The target, a bacterial PilZ domain-containing protein: MPQGYESERREFVRVKTSLSIRYKFLNQSGDDFDEKIYEGVTQNLSGGGLLLTGKIPDLGWIPDLLMQKIVIGVNIMLPDSPEPIKALTRVAWAEAFEEGSGKFAFGLMFREITKEAQDKIFRFIIKSKMPS

The starting binder, a nanobody (VHH) of 122 residues: QVQLQESGGGLVQAGGSLRLSCAVSGSVSGLILMDWYRQAPGKQRELVASLIRIGIAAYADSVKGRFTITRDNAKNTVYLQMNSLKPEDTAVYYCHALFRNPADKYTFDEYWGQGTQVTVSS

The site spans a helical patch of the target, carrying I62, P63, L66 and M67, and a strand surface, carrying L51, W93, E95 and F104. Loops add polar groups such as R14, Q43 and N44. At the start, the binder's CDR2 and framework residue L47 cover the helical patch, CDR1 and CDR2 meet target E95, and CDR3 lies over target L51 and W93 and reaches the loops. Residues are numbered sequentially along each chain, not by an antibody scheme.

All structures here are computational predictions, and each outcome is calculated from the modelled interface rather than measured. Each round mutates the baseline, meaning the best design so far, and is compared with it.

## Round 1: N101W and Y106H

Together, the CDR3 mutations N101W and Y106H are predicted to destabilize the complex. Binder Y106 hydrogen-bonds to target Q43, rests against L51 and F97, and makes a backbone hydrogen bond to N44. Histidine trades all this for a backbone hydrogen bond to target R14. The binder shifts, and its D104 and K105 lose their salt bridges to target R14 and E98. Position 101 has no steady contact before or after, so Y106H is the likelier cause, though the pair does not isolate it. The start remains the baseline.

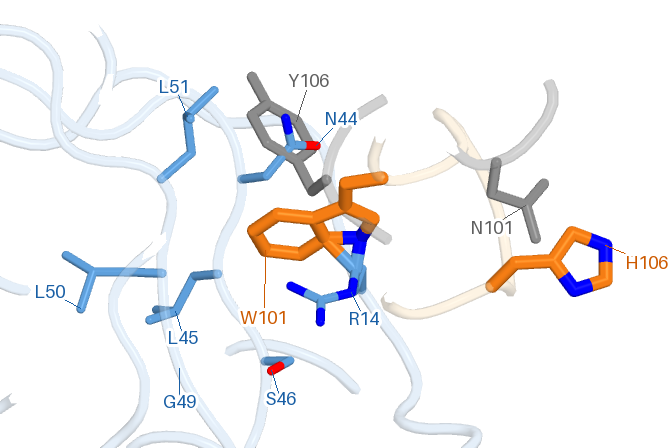
Y106H and N101W near target R14, N44 and L51, with the old binder laid onto the new pose; old side chains are gray, new ones orange and target residues blue. These views use one predicted model apiece and draw its polar contacts as dashes; the text goes by what most predictions agree on, which may be fewer bonds.

## Round 2: Y59D

With Y59D in CDR2, the binder is far less likely to bind, by the model. The tyrosine only grazes target M67, yet the aspartate variant cannot be placed reliably on the target. So slight a contact does not explain the result. The ring may support the nanobody's own structure, or a charge may be unwelcome beside the nonpolar helical patch. Y59 stays.

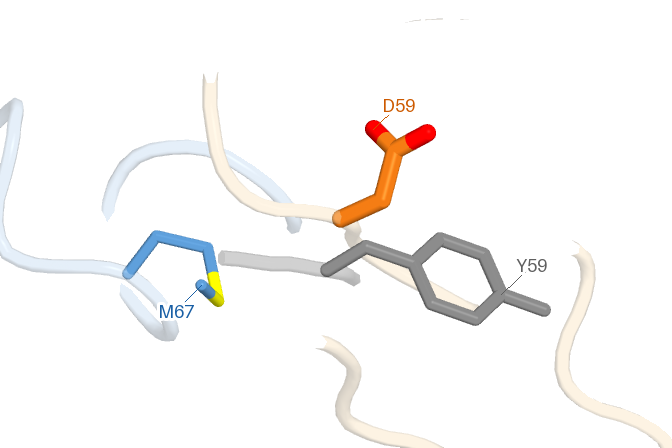
Y59D beside target M67.

## Round 3: A58R and D109W

A58R in CDR2 with D109W in CDR3 is predicted to destabilize the complex severely. Binder A58 nestles against target P63, L66 and M67, while binder D109 forms a salt bridge with target R9. After mutation, no dependable binding arrangement emerges. Arginine plausibly crowds a nonpolar spot suited to a methyl group, and tryptophan cannot replace an ion pair. Either could be responsible, and neither is kept.

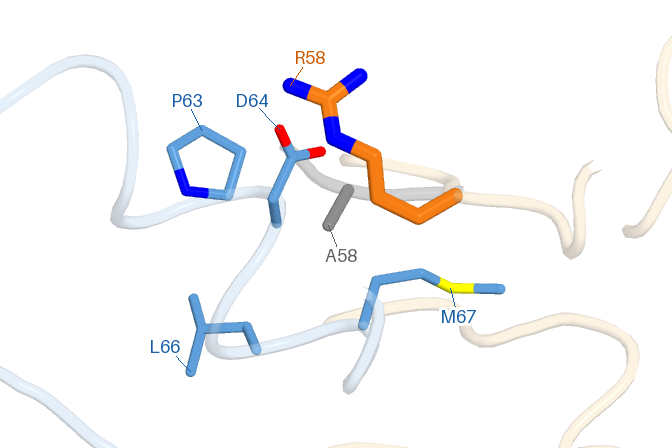
A58R among target P63, D64, L66 and M67.

## Round 4: I54F and I56W

The model makes binding much less likely when CDR2 carries I54F and I56W. In the baseline, binder I54 leans on target F104, and binder I56 on target I62 and P63. The aromatic replacements remain hydrophobic, but the binder's position becomes uncertain. A reasonable inference is that at least one of these broad, rigid rings does not fit where a branched chain does. Both are discarded.

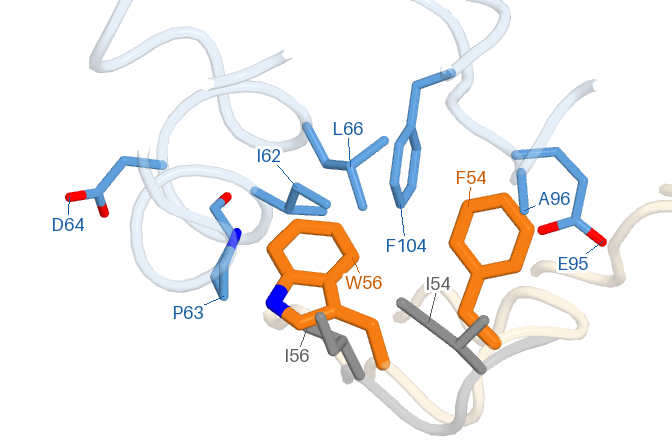
I54F and I56W near target I62, P63 and F104, with the variant laid onto the earlier design's pose.

## Round 5: I54N and I56S

At the same positions, I54N and I56S bring a large predicted destabilization, and the model again settles on no clear complex. Small polar side chains would cover target F104, I62 and P63 poorly, and burying them means giving up hydrogen bonds to water. Taken with round 4, this suggests that the pair needs both nonpolar character and the right shape, without showing which position matters more. The isoleucines remain.

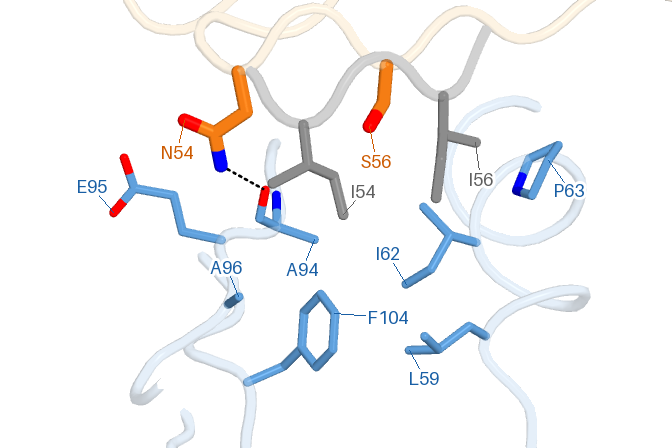
I54N and I56S near target I62, P63, A96 and F104.

## Round 6: I32K

I32K in CDR1 leaves the binder far less likely to bind, by the model. Binder I32 lies against target E95, so a lysine might seem to offer a salt bridge, but the variant has no trustworthy placement. Glutamate has a nonpolar stem as well as a charged tip, and the isoleucine may supply close packing that a flexible, charged chain cannot. A nearby opposite charge does not guarantee a useful ion pair. The baseline is unchanged.

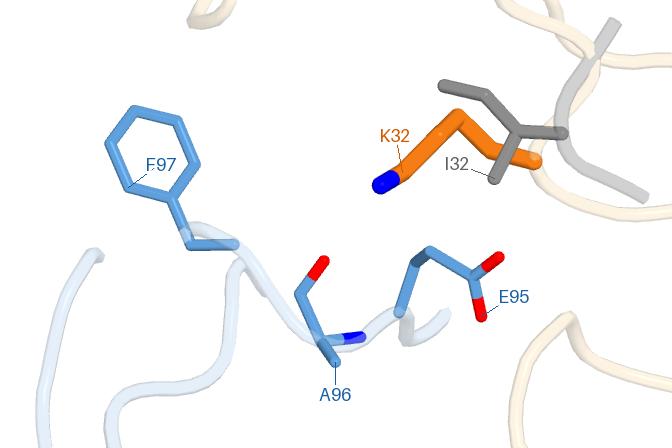
I32K near target E95, A96 and F97, with the variant laid onto the earlier design's pose.

## Round 7: R53P

A strong destabilization is predicted for R53P in CDR2. Binder R53 lies along target E95 and forms a salt bridge with it, whereas the proline variant cannot be positioned with confidence. Proline removes the charge, lacks a backbone NH and restricts the loop's conformation. The cost could therefore come from the lost ion pair, a distorted CDR2, or both. R53 is retained.

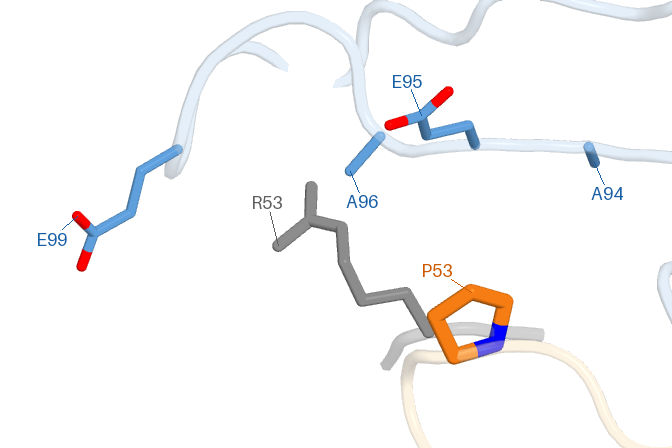
R53P beside target A94, E95, A96 and E99.

## Round 8: Y106F

Y106F, which removes a hydroxyl from CDR3, is predicted to destabilize the complex. Phenylalanine still meets target L51 and also touches R14 and N44, but the hydrogen bonds to Q43 and N44 and the contact with F97 disappear. As in round 1, binder D104 and K105 lose their salt bridges. Binder E110 gains packing and a backbone hydrogen bond with target E8, plus a salt bridge with target R10, apparently without making up the difference.

Both variants at position 106 so far lose the backbone bond to target N44, which suggests that how the loop is seated matters. The start is still the baseline.

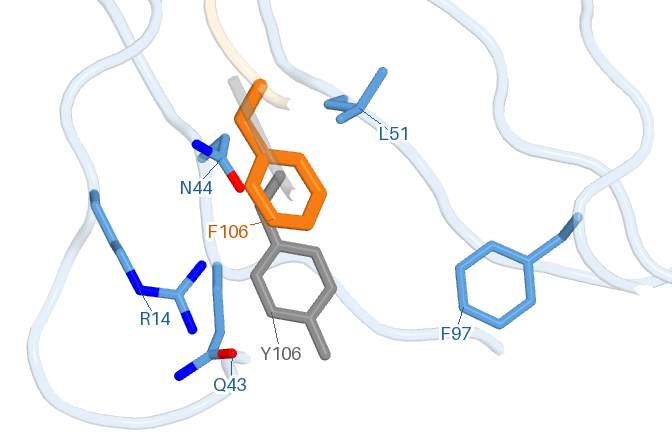
Y106F among target R14, Q43, N44, L51 and F97.

## Round 9: F108V

F108V in CDR3 is predicted to stabilize the complex. Binder F108 contacts target L51 and W93. Valine keeps W93 and meets target Y5 instead of L51, and the binder shifts. Binder I32 now reaches target W93, framework R45 meets target P2, and binder I52 moves from target I62 to L66.

The smaller side chain may let the binder settle more snugly around target W93. The salt bridges of binder D104 and K105 are lost here too, so they seem dispensable, and their loss alone is unlikely to explain rounds 1 and 8. F108V enters the baseline.

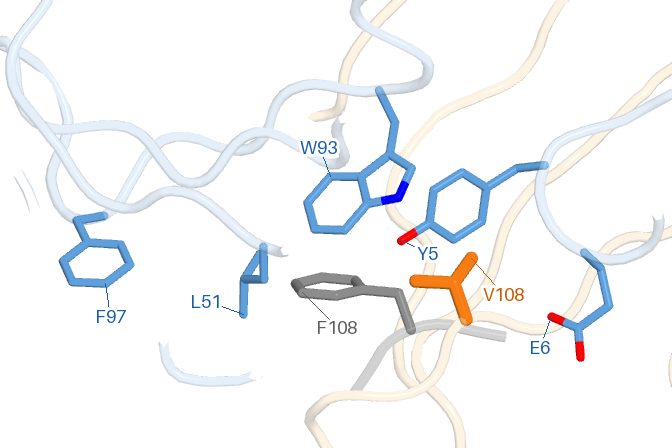
F108V near target Y5, L51 and W93.

## Round 10: A58G

With A58G in CDR2, predicted stability is essentially unchanged. Alanine's methyl group sits against target P63, L66 and M67, whereas glycine only brushes P63 and M67. Binder S50 picks up a contact with target L66, which may compensate. The position thus appears to tolerate a smaller residue, but with no clear gain the baseline keeps A58.

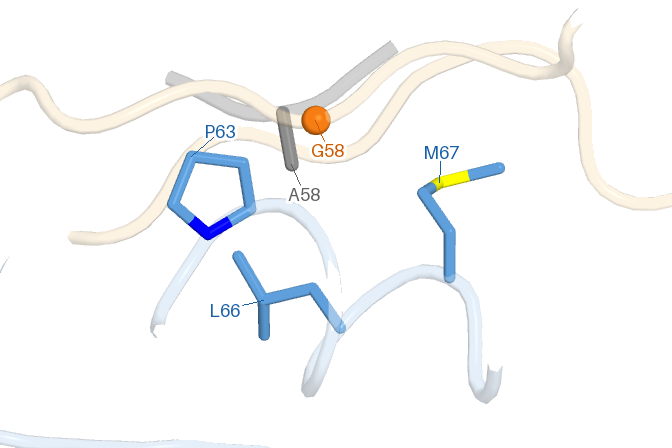
A58G beside target P63, L66 and M67.

## Round 11: I52K

By the model, I52K in CDR2 makes binding far less likely. Binder I52 makes a nonpolar contact with target L66. Lysine also touches L66, adds target A92, and hydrogen-bonds to the backbone of L66 and V91, but the binder adopts a different pose. Burying a charge with only neutral partners probably costs more than those bonds repay, and the rearrangement may compromise the fit elsewhere. Extra contacts at one residue need not improve the whole interface. I52 stays.

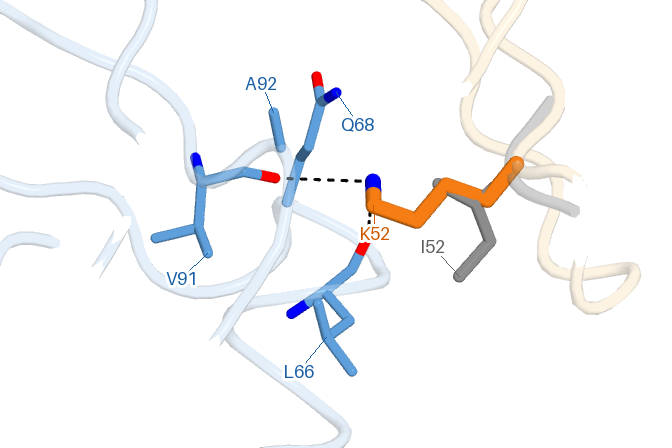
I52K near target L66, V91 and A92, with the old binder laid onto the new pose.

## Round 12: R100N and E110N

The CDR3 pair R100N and E110N is predicted to destabilize the complex greatly. In the current baseline, binder R100 forms a salt bridge with target E95. Binder E110 lies against target G4 and E6 and hydrogen-bonds to the backbone of Y5. With asparagine at both positions, the model finds no convincing complex. The shorter, neutral amide cannot form the salt bridge and may not reach the target's N-terminal segment, though the two effects cannot be separated. Neither mutation is kept.

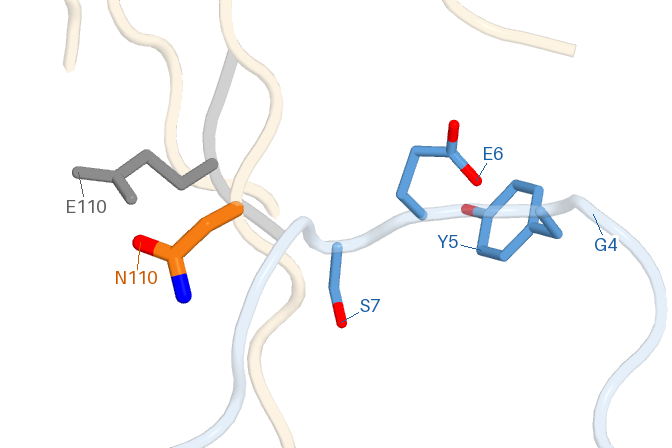
E110N beside target G4, Y5, E6 and S7.

## Round 13: I54L and Y59I

Combining I54L and Y59I in CDR2 sharply lowers the modelled likelihood of binding. Binder I54 now rests on target A96 and F104, and binder Y59 still only skims target M67. Although both replacements are hydrophobic, the binding mode becomes uncertain, which the contacts do not readily explain. Leucine branches differently from isoleucine and may fit less well. Alternatively, as round 2 suggests, the tyrosine may have a structural role. The baseline stands.

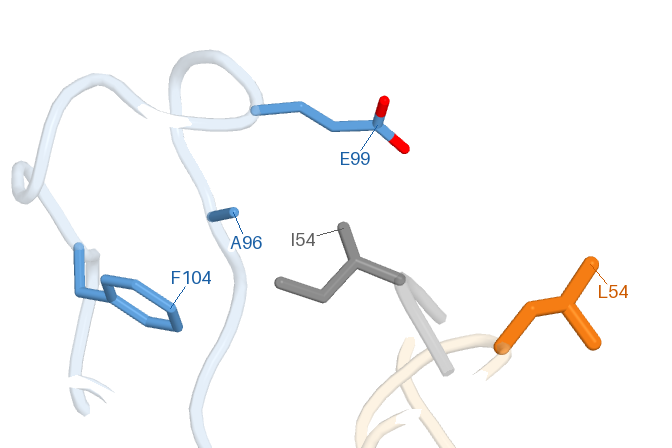
I54L near target A96, E99 and F104, with the variant laid onto the earlier design's pose.

## Round 14: L98V and Y106S

With L98V and Y106S in CDR3, the binder is more likely to bind, by the model. Binder L98 touches target Y5 and W93, and valine keeps only W93. Binder Y106, which in this baseline lies against target Q43, N44 and L51, gives way to a serine that contacts N44 and preserves the backbone hydrogen bond to it.

Histidine and phenylalanine both lost that bond, so it may matter more than the ring. However, those variants predate F108V, and L98V could account for the present gain. Both mutations are carried forward.

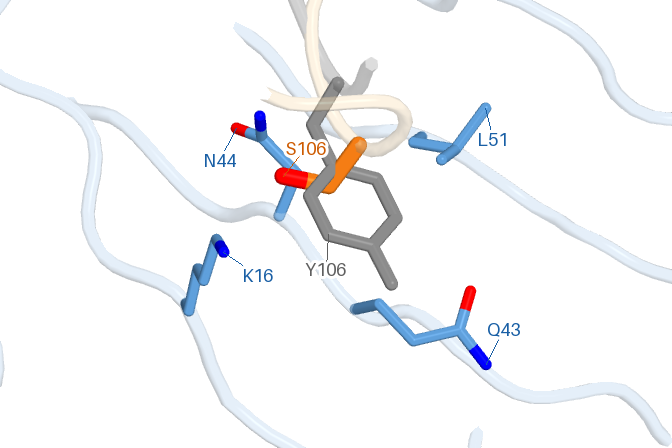
Y106S among target K16, Q43, N44 and L51.

## Round 15: L33Q

L33Q in CDR1 is predicted to stabilize the complex. Binder L33 sits against target W93. Glutamine keeps that contact and adds hydrogen bonds to the backbone of target A92 and A94, on either side of the tryptophan. Binder S106 also gains a contact with target Q43. The likely advantage is that glutamine's methylene groups preserve packing while its neutral amide satisfies backbone groups on the strand. L33Q is kept.

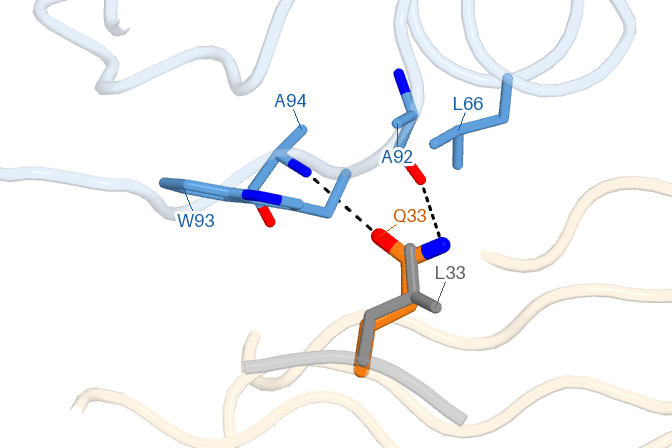
L33Q near target L66, A92, W93 and A94.

## What the target wants

The best design of the series carries L33Q, L98V, Y106S and F108V. Its interface is modelled with confidence, and it is predicted to be far more likely to bind than the start.

Its sequence: QVQLQESGGGLVQAGGSLRLSCAVSGSVSGLIQMDWYRQAPGKQRELVASLIRIGIAAYADSVKGRFTITRDNAKNTVYLQMNSLKPEDTAVYYCHAVFRNPADKSTVDEYWGQGTQVTVSS

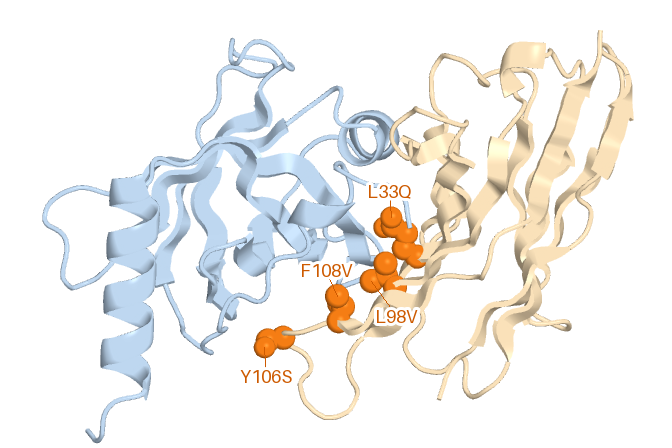
The whole final complex, with the target pale blue, the binder pale orange and the side chains that differ from the start as orange spheres.

The predictions favor an interface centred on target W93, surrounded by binder I32, Q33, V98 and V108. Compact aliphatic side chains suit positions 32, 98 and 108, although V98 is only tested alongside S106. Position 33 benefits from an amide that reaches the strand's backbone.

On the target's helical patch, the model prefers nonpolar residues of modest size: binder L47, I52 and I56, with alanine or glycine at 58. Binder I54 extends this cover to target A96, and binder Y59 is best retained despite its slight contact.

Polar contacts complete the predicted interface. Binder R100 pairs with target E95, D104 with target K16, and D61 with target K69. Position 106 can be small in the final setting, and the favored designs keep its backbone hydrogen bond to target N44.

The predictions disfavor lysine at binder positions 32 and 52, proline at 53 and aspartate at 59. From paired mutations, they also argue against arginine at 58, aromatic or small polar residues at 54 and 56, and asparagine at both 100 and 110. Overall, they favor close, compact nonpolar packing, with polar groups placed where the target offers a partner within reach.